Mutating a minibinder against Spherulin-3A

The surface of Spherulin-3A, from Physarum polycephalum, that this 76-residue minibinder covers is a patch of strands and loops, rich in aromatic side chains and dotted with polar and positively charged ones. All structures and binding changes here come from computer evaluation of predicted interfaces, not from measurement.

Target sequence: MSVCKGVSGNPAKGEVFLYKHVNFQGDSWKVTGNVYDFRSVSGLNDVVSSVKVGPNTKAFIFKDDRFNGNFIRLEESSQVTDLTTRNLNDAISSIIVATFESA

Starting binder: EDLLEEMAKFKFSPGVDKSDPDALEAELEQFMEEKGFSKKKRRKVRKLVKKVKKKASSLSPEEVAAEIRAVLIAAQ

Predicted starting complex, target first:
């Protein structure tokens, strides 16, 4: 399963942590693969406000399902404390998660 | 970046048979040629598309198309 509810600490390679509230607070989810539609995961759609991305991991978060609409690319080991600064607060419906090897 | 946005906008032709993974792959190949993908990047994309095609029978036609688009986007 590519989504598990509940996280602790920081994400490992291939992991993206999603949080309901800003500053990594509230309900949380660990994502380890592509998710076509957040509506298929209980409680996840349109609620995410902050994100952590693991090392050697790229994430692409999209406003619409199936990787459509407005999106941003999140770099390895990055953190977004408040998605309203990116105009995606409470609007994410799909995600691509990919890993890469360091050069 | 403008190139990343162009890749995220990649869409299959309205008439393409999404139940035919070879047809989807052919459109992706044409896109890569038009955008001038490097030989190395094309090989990386092709290997990942091959994996998607192997599991295509367990996915809906729409899911297969989405996975192929995801391969292109993630290659950036």
């Amino acid at each position: 399963m590519s989504v598990c509810k509940g996280v602790s600490g920081n994400p490992a390679k291939g992991e993206v942590f999603l949080y309901k509230h800003v500053n990594f607070q509230g309900d949380s989810w660990k994502v380890t693969g592509n998710v076509y539609d957040f509506r298929s995961v209980s409680g996840l759609n349109d609620v995410v406000s902050s994100v952590k991305v693991g090392p050697n991991t790229k994430a692409f978060i999209f406003k619409d399902d199936r990787f459509n609409g407005n999106f941003i690319r999140l770099e390895e080991s990055s953190q977004v404390t408040d998605l309203t600064t990116r105009n995606l607060n409470d609007a994410i419906s799909s995600i691509i998660v990919a890993t890469f090897e360091s050069a | 970046e403008d190139l990343l946005e162009e890749m995220a906008k990649f869409k299959f032709s309205p008439g393409v048979d999404k139940s035919d993974p070879d047809a989807l792959e052919a459109e992706l190949e044409q896109f890569m040629e038009e955008k001038g993908f490097s030989k190395k990047k094309r090989r990386k994309v092709r290997k990942l598309v091959k994996k998607v095609k192997k599991k295509a029978s367990s996915l809906s036609p729409e899911e297969v198309a989405a996975e192929i688009r995801a391969v292109l986007i993630a290659a950036q």

The target's strands present Phe60, Phe62, Phe71 and Ile96, along with Lys58 and Arg73, while its loops supply Asn34, Tyr36, Arg66, Phe67 and Asn68. The binder's helix 1 lies over target Phe71, and its helix 4 runs from target Tyr36 across Phe67 and Ile96 to Lys58. Each step mutates the best design so far, called the parent, and is compared with it.

1. On this prediction, p.Leu48His + p.Ala66Asn + p.Glu67Asp would make binding stronger. In helix 4, Asn66 still rests on target Tyr36 but trades target Phe67 for Arg66, and the shorter Asp67 keeps its hydrogen bond and packing with that tyrosine. Binder Gln76 gains a backbone hydrogen bond to target Arg73, while position 48 in helix 3 has no lasting contact either way. No single mutation can be credited, and all three are carried forward.

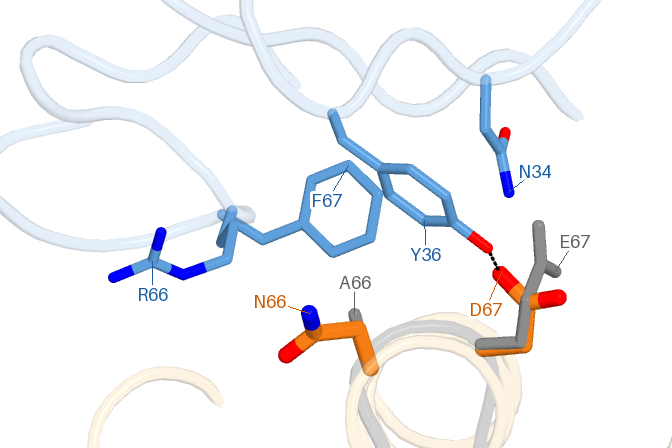
Binder p.Ala66Asn and p.Glu67Asp, with old side chains gray and new ones orange, beside target Asn34, Tyr36, Arg66 and Phe67 in blue. Dashes in these pictures mark polar contacts in a single prediction; the text follows the consensus of the predictions, so the two can differ.

2. The set p.Met7Ser + p.Lys11Arg + p.Glu63Gln is expected to improve binding greatly. Binder Arg11, in a loop, keeps the hydrogen bond to target Asn68, and Gln63 in helix 4 lies against target Tyr36 as glutamate did, without the charge. In helix 1, position 7 stays off the target, and Glu5 regains its original packing on target Phe71. Such similar contacts hardly explain so large a gain. This variant becomes the parent.

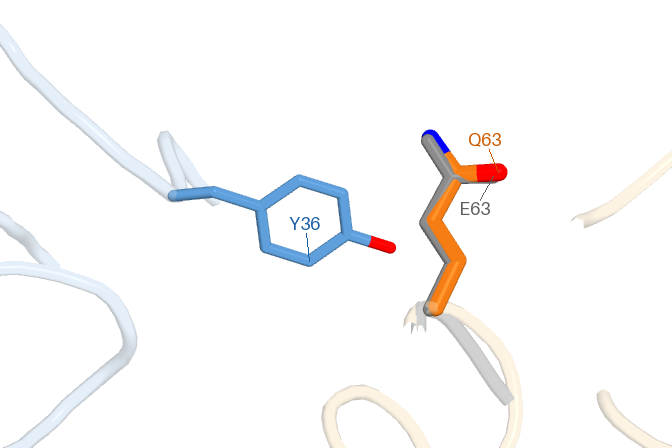
Binder p.Glu63Gln beside target Tyr36.

3. When p.Glu25Gln + p.Lys40Ser + p.Ser57Gly is introduced into the parent, predicted binding holds roughly steady. These positions in helices 2 and 3 do not engage the target before or after. Binder Asn66 slips off target Arg66 at no evident cost, and the parent is kept.

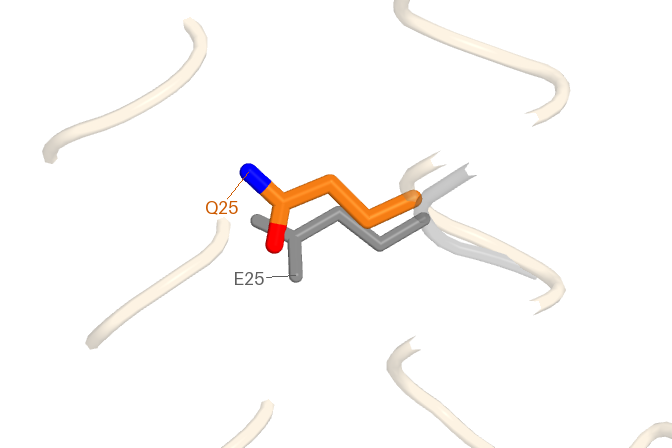
Binder p.Glu25Gln, with no target residue close enough to draw.

4. Now, when it comes to p.Asp67Met + p.Arg69Thr + p.Gln76Glu, modelled binding gets far worse. In the parent, Asp67 hydrogen-bonds to target Tyr36, Arg69 in helix 4 to the backbone of target Arg66 and Phe67, and the terminal Gln76 to target Arg73. The variant cannot be placed reliably, so its contacts are unknown. Plausibly, nonpolar methionine and short threonine cannot replace the side-chain bonds. The parent stays.

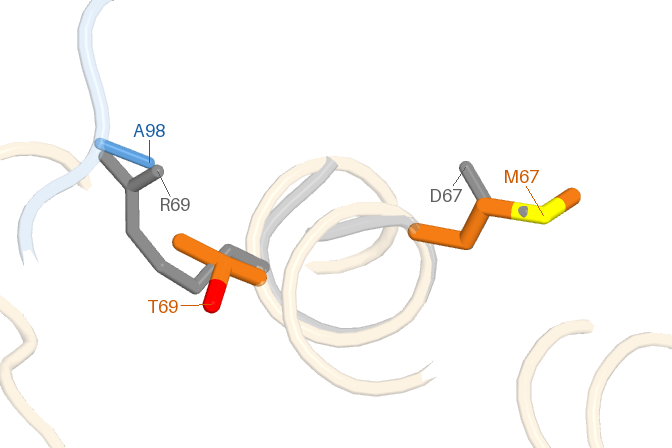
Binder p.Arg69Thr and p.Asp67Met near target Ala98, with the old binder superimposed on the new pose.

5. A change is made to the binder: p.Arg69His + p.Ala74Val + p.Ala75Glu. The predicted outcome is a steep decline. His69 loses arginine's bonds to the target backbone, probably for lack of reach, and Glu75 loses alanine's faint contact with target Lys58. Val74 adds packing on target Phe60 and Ala98, but binder Leu4 leaves target Phe60 and Arg73, and binder Ile73 leaves target Phe62. These helix 4 mutations are dropped.

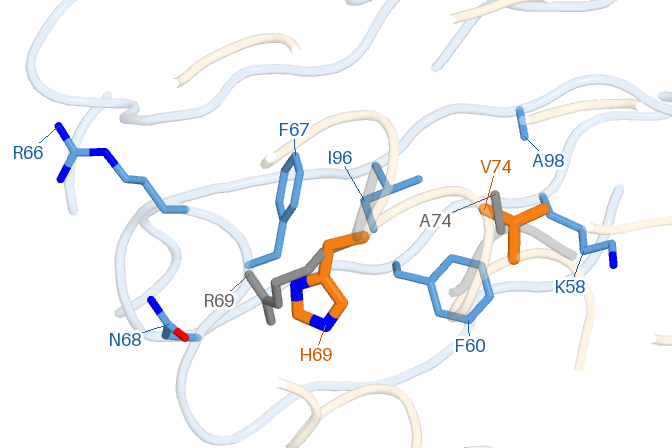
Binder p.Ala74Val and p.Arg69His among target Lys58, Phe60, Arg66, Phe67 and Ala98.

6. On this prediction, p.Glu6Ala + p.Lys40Ser + p.Lys44Glu would make binding slightly stronger. The parent's Lys44, in helix 3, sits near target Lys58, so reversing its charge may relieve repulsion, although Glu44 forms no stable contact. Binder positions 6 and 40 remain off the interface. All three mutations join the parent.

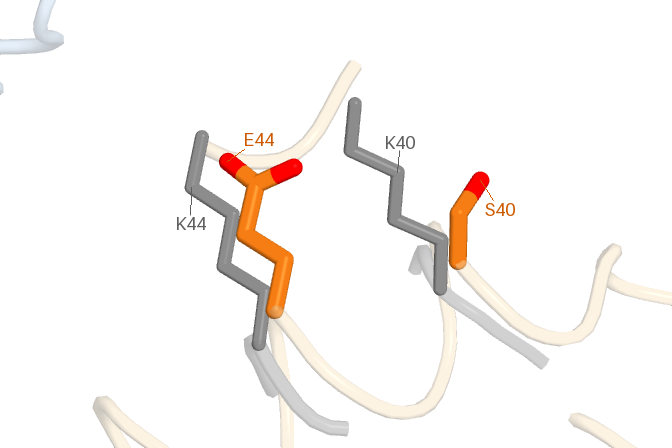
Binder p.Lys44Glu and p.Lys40Ser, with no target residue within drawing distance.

7. The pair p.Lys9Arg + p.Val71Ser is expected to improve binding slightly. Neither position, in helices 1 and 4 respectively, holds the target before or after. Binder Asp67 gains a hydrogen bond to target Asn34, so the benefit may be indirect. Both mutations are kept.

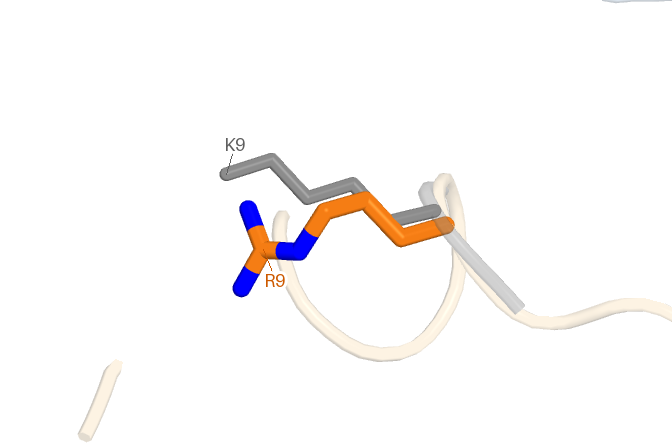
Binder p.Lys9Arg, with no target residue near enough to show.

8. When p.His48Lys + p.Gln63Glu + p.Ala74Val is introduced into the parent, computed binding declines sharply. Glu63 still lies on target Tyr36 but loses the backbone hydrogen bond that Gln63 now makes there. Val74 adds contact with target Phe60, Ile96 and Ala98, yet binder Ile73 again leaves target Phe62, suggesting that the branched side chain disturbs its neighbour's fit. Lys48, like histidine, only grazes the target. The parent is unchanged.

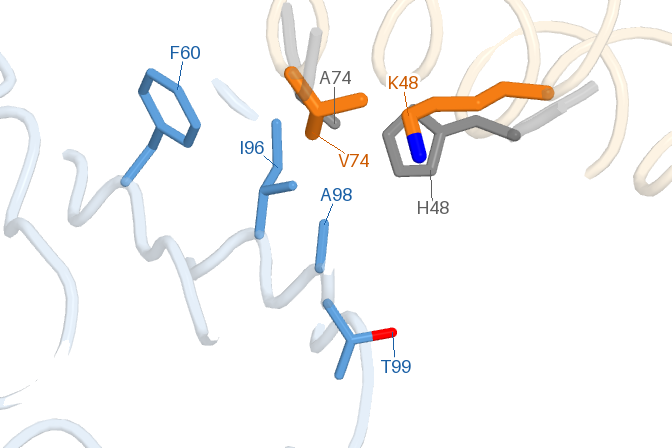
Binder p.Ala74Val and p.His48Lys with target Phe60, Ile96, Ala98 and Thr99.

9. With p.His48Ile + p.Gln63Ile + p.Ala70Met, predicted binding gets much worse. The parent's small Ala70, in helix 4, nestles against target Phe67 and Ile96. Met70 instead meets target Tyr36, Arg66 and Phe67, and the binder sits differently, with neither new isoleucine engaging the target. Methionine may be too large for the original fit. The variant is set aside.

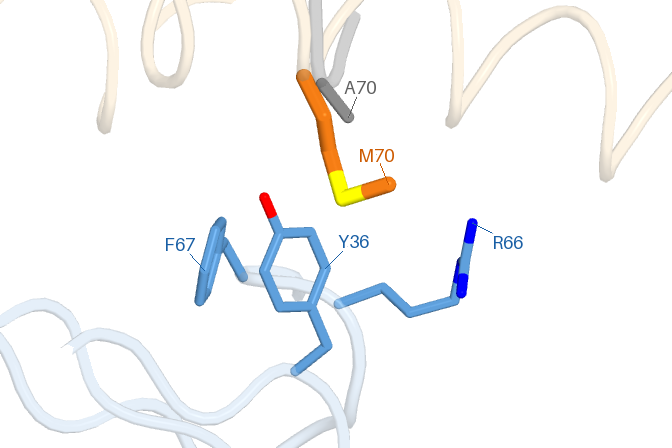
Binder p.Ala70Met with target Tyr36, Arg66 and Phe67, the old binder overlaid on the new pose.

10. The binder receives p.Glu44Arg + p.His48Leu + p.Ala74Val. The computed outcome for binding is a decline. Arg44 puts positive charge back near target Lys58, and Leu48 has no lasting contact. Val74 reaches target Ala98 and binder Asn66 gains packing, but binder Leu4 and Glu5 lose target Phe60 and Phe71 respectively. Repulsion and a loosened helix 1 could both contribute. The parent stays.

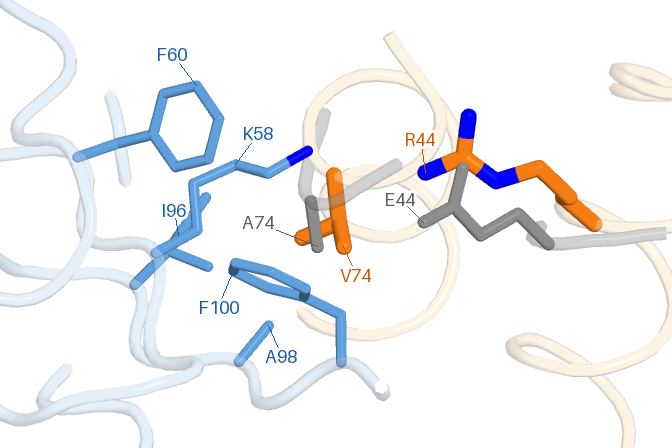
Binder p.Ala74Val and p.Glu44Arg with target Lys58, Phe60, Ile96, Ala98 and Phe100.

11. On this prediction, p.His48Thr + p.Gln76Trp would make binding little different. Trp76 keeps the bond to target Arg73, which uses the binder's backbone and so need not depend on the side chain. Thr48 is clear of the target. Binder Ala75 gains a backbone bond to target Lys58 as binder Gln63 loses its own to target Tyr36, perhaps an even trade. Neither mutation is kept.

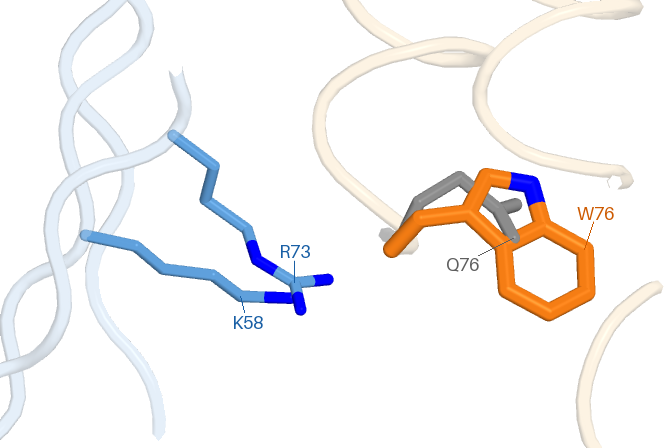
Binder p.Gln76Trp beside target Lys58 and Arg73.

12. The set p.Asp2Ser + p.Phe37Met + p.Val64Leu is expected to improve binding. Binder positions 2 and 37 lie in loops and 64 in helix 4, and none touches the target consistently in either form. The contacts do not explain the gain, though an effect on the binder's own fold is possible. This variant becomes the parent.

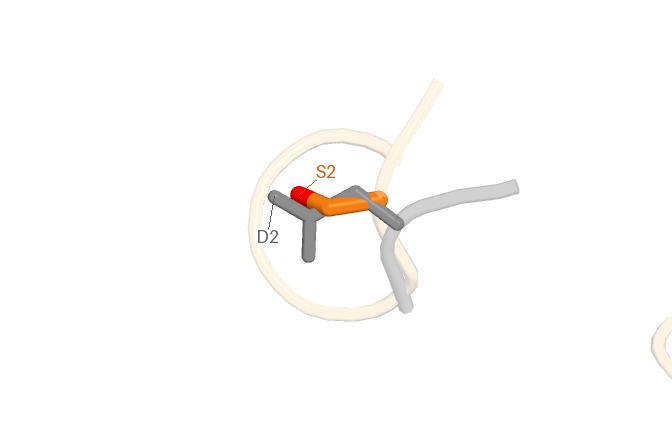
Binder p.Asp2Ser, with no target residue close enough to appear.

13. When p.His48Leu + p.Lys51Glu + p.Asp67Gln enters the parent, predicted binding falls steeply. Gln67 keeps the hydrogen bond to target Asn34 but loses both bond and packing with target Tyr36, which binder Asn66 also leaves. Helix 3 positions 48 and 51 give up light contact around target Thr99. A poorer fit at the tyrosine is a likely cause, despite contacts gained nearby. The mutations are discarded.

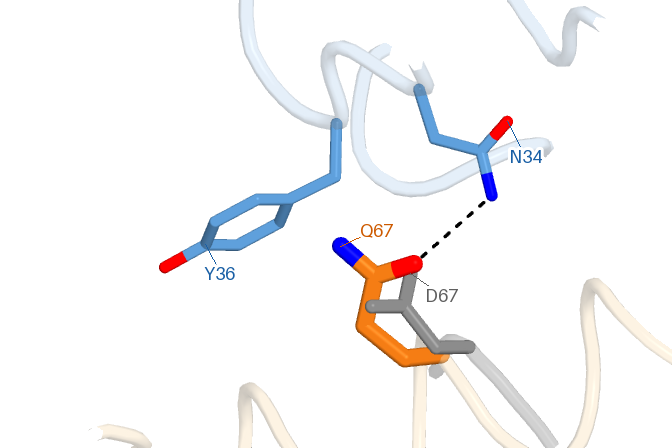
Binder p.Asp67Gln beside target Asn34 and Tyr36.

14. Now, when it comes to p.Ala8Leu + p.Gln63Ile + p.Arg69Met, modelled binding gets far worse. Met69 cannot donate arginine's hydrogen bonds to the target backbone, and Ile63 loses the backbone bond to target Tyr36. In helix 1, Leu8 reaches target Phe62 as well as Phe71, but binder Leu4 loses target Phe60 and Arg73, and binder Arg11 loses target Asn68. A new salt bridge from binder Glu62 to target Arg66 apparently cannot compensate. The parent stands.

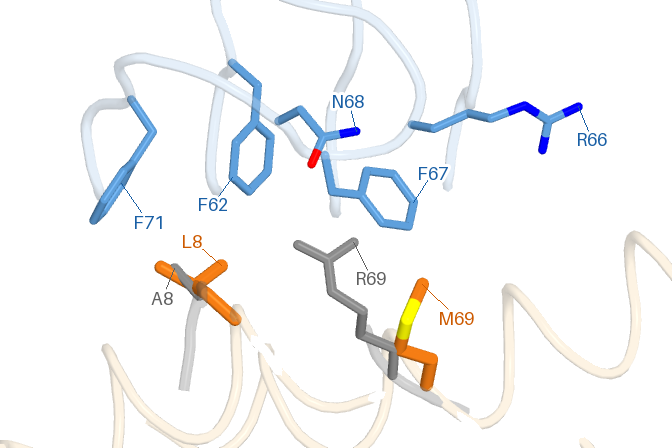
Binder p.Ala8Leu and p.Arg69Met with target Phe62, Arg66, Phe67, Asn68 and Phe71.

15. A change is made to the binder: p.Leu4Val + p.Lys51His + p.Asp67Asn. The expected outcome is a large decline. Where Leu4 spans target Phe60, Phe71 and Arg73, the shorter valine reaches only Phe71. Neutral Asn67 holds target Tyr36 but loses target Asn34, and His51 no longer brushes target Thr99. Lost packing and lost hydrogen bonding may share the blame. Nothing is carried forward.

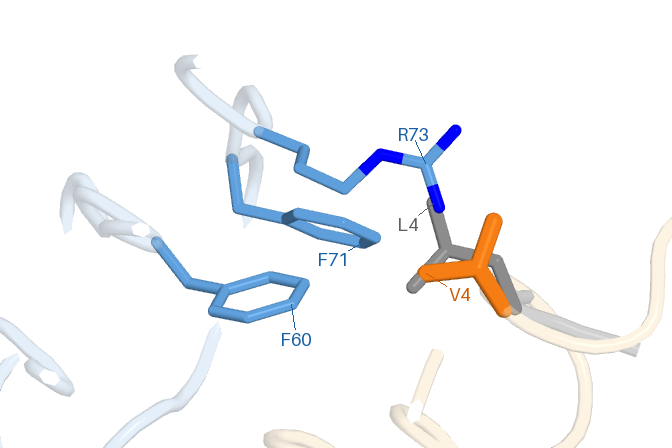
Binder p.Leu4Val with target Phe60, Phe71 and Arg73.

16. On this prediction, p.Arg69Met + p.Ala70Met would make binding much weaker. Both parent residues meet target Phe67, arginine with hydrogen bonds and packing, alanine at close quarters. No dependable placement emerges for the variant, so missing bonds and crowding are only inferred causes. The parent is retained.

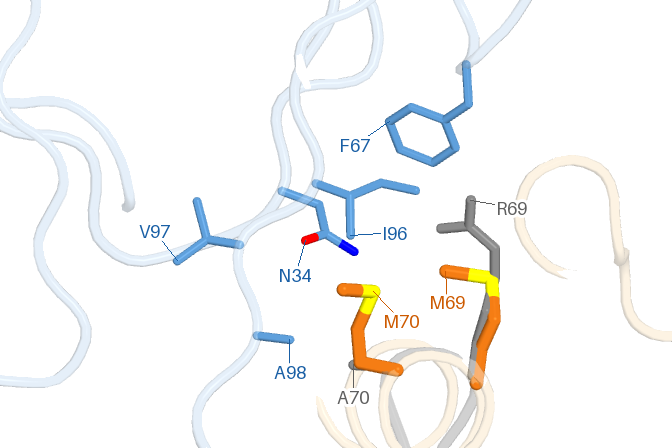
Binder p.Ala70Met and p.Arg69Met with target Asn34, Phe67, Ile96, Val97 and Ala98, the old binder superimposed on the new pose.

17. The set p.His48Tyr + p.Gln63Trp + p.Asp67Ser is expected to weaken binding. Tyr48 gains packing on target Ala98 and a hydrogen bond to the backbone of target Thr99, and Trp63 preserves glutamine's contacts. The small Ser67 still bonds to target Tyr36 but no longer packs against it or reaches target Asn34, losses that may outweigh the gains. The parent stays.

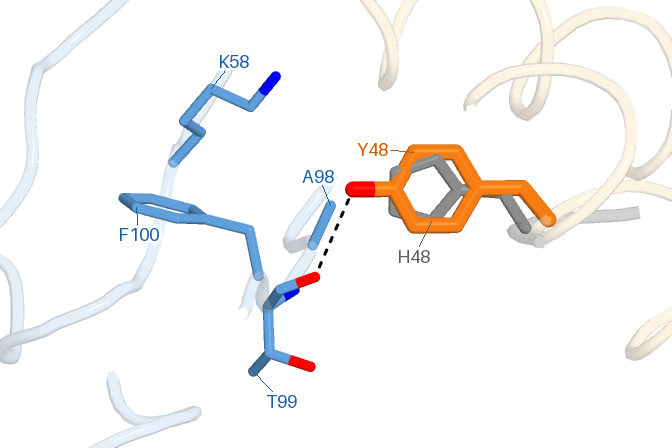
Binder p.His48Tyr with target Lys58, Ala98, Thr99 and Phe100.

The best design overall comes from step 12 and also carries the mutations of steps 1, 2, 6 and 7. Its interface is modelled with confidence, and it is predicted to bind far better than the starting binder.

Final binder: ESLLEASARFRFSPGVDKSDPDALEAELEQFMEEKGMSKSKRREVRKHVKKVKKKASSLSPEQLANDIRASLIAAQ

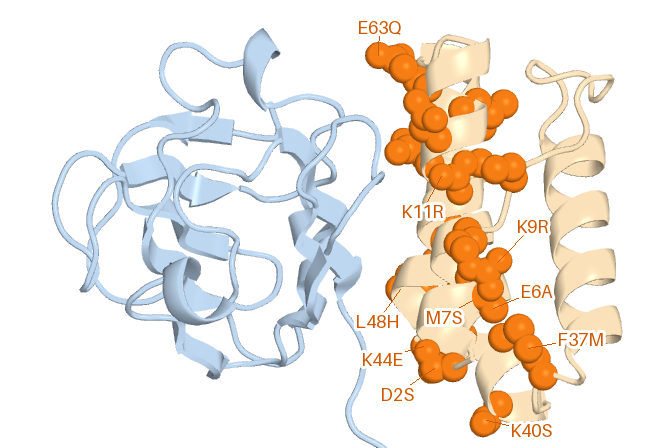
The final complex, with the target pale blue, the binder pale orange and side chains that differ from the start as orange spheres.

For this target, the predictions favor a close-fitting hydrophobic centre. Binder Leu4 and Ile73 cover the phenylalanines of the target's strands, with small alanines at binder positions 8, 70 and 74. Every variant that enlarges one of these alanines or shortens Leu4 fares worse, even when it adds contacts, though always in company with other mutations.

Around that centre, they favor polar side chains of suitable length: binder Arg69 for the backbone of target Arg66 and Phe67, binder Asp67 for target Asn34 and Tyr36, binder Gln63 and Asn66 against the same tyrosine, and binder Arg11 for target Asn68. They argue against replacing Arg69 or Asp67 and, more tentatively, against positive charge at binder position 44, near target Lys58. Extra contact at the edge, around target Ala98 and Thr99, shows no clear benefit, whereas some mutations away from the interface improve predicted binding while leaving the central contacts intact.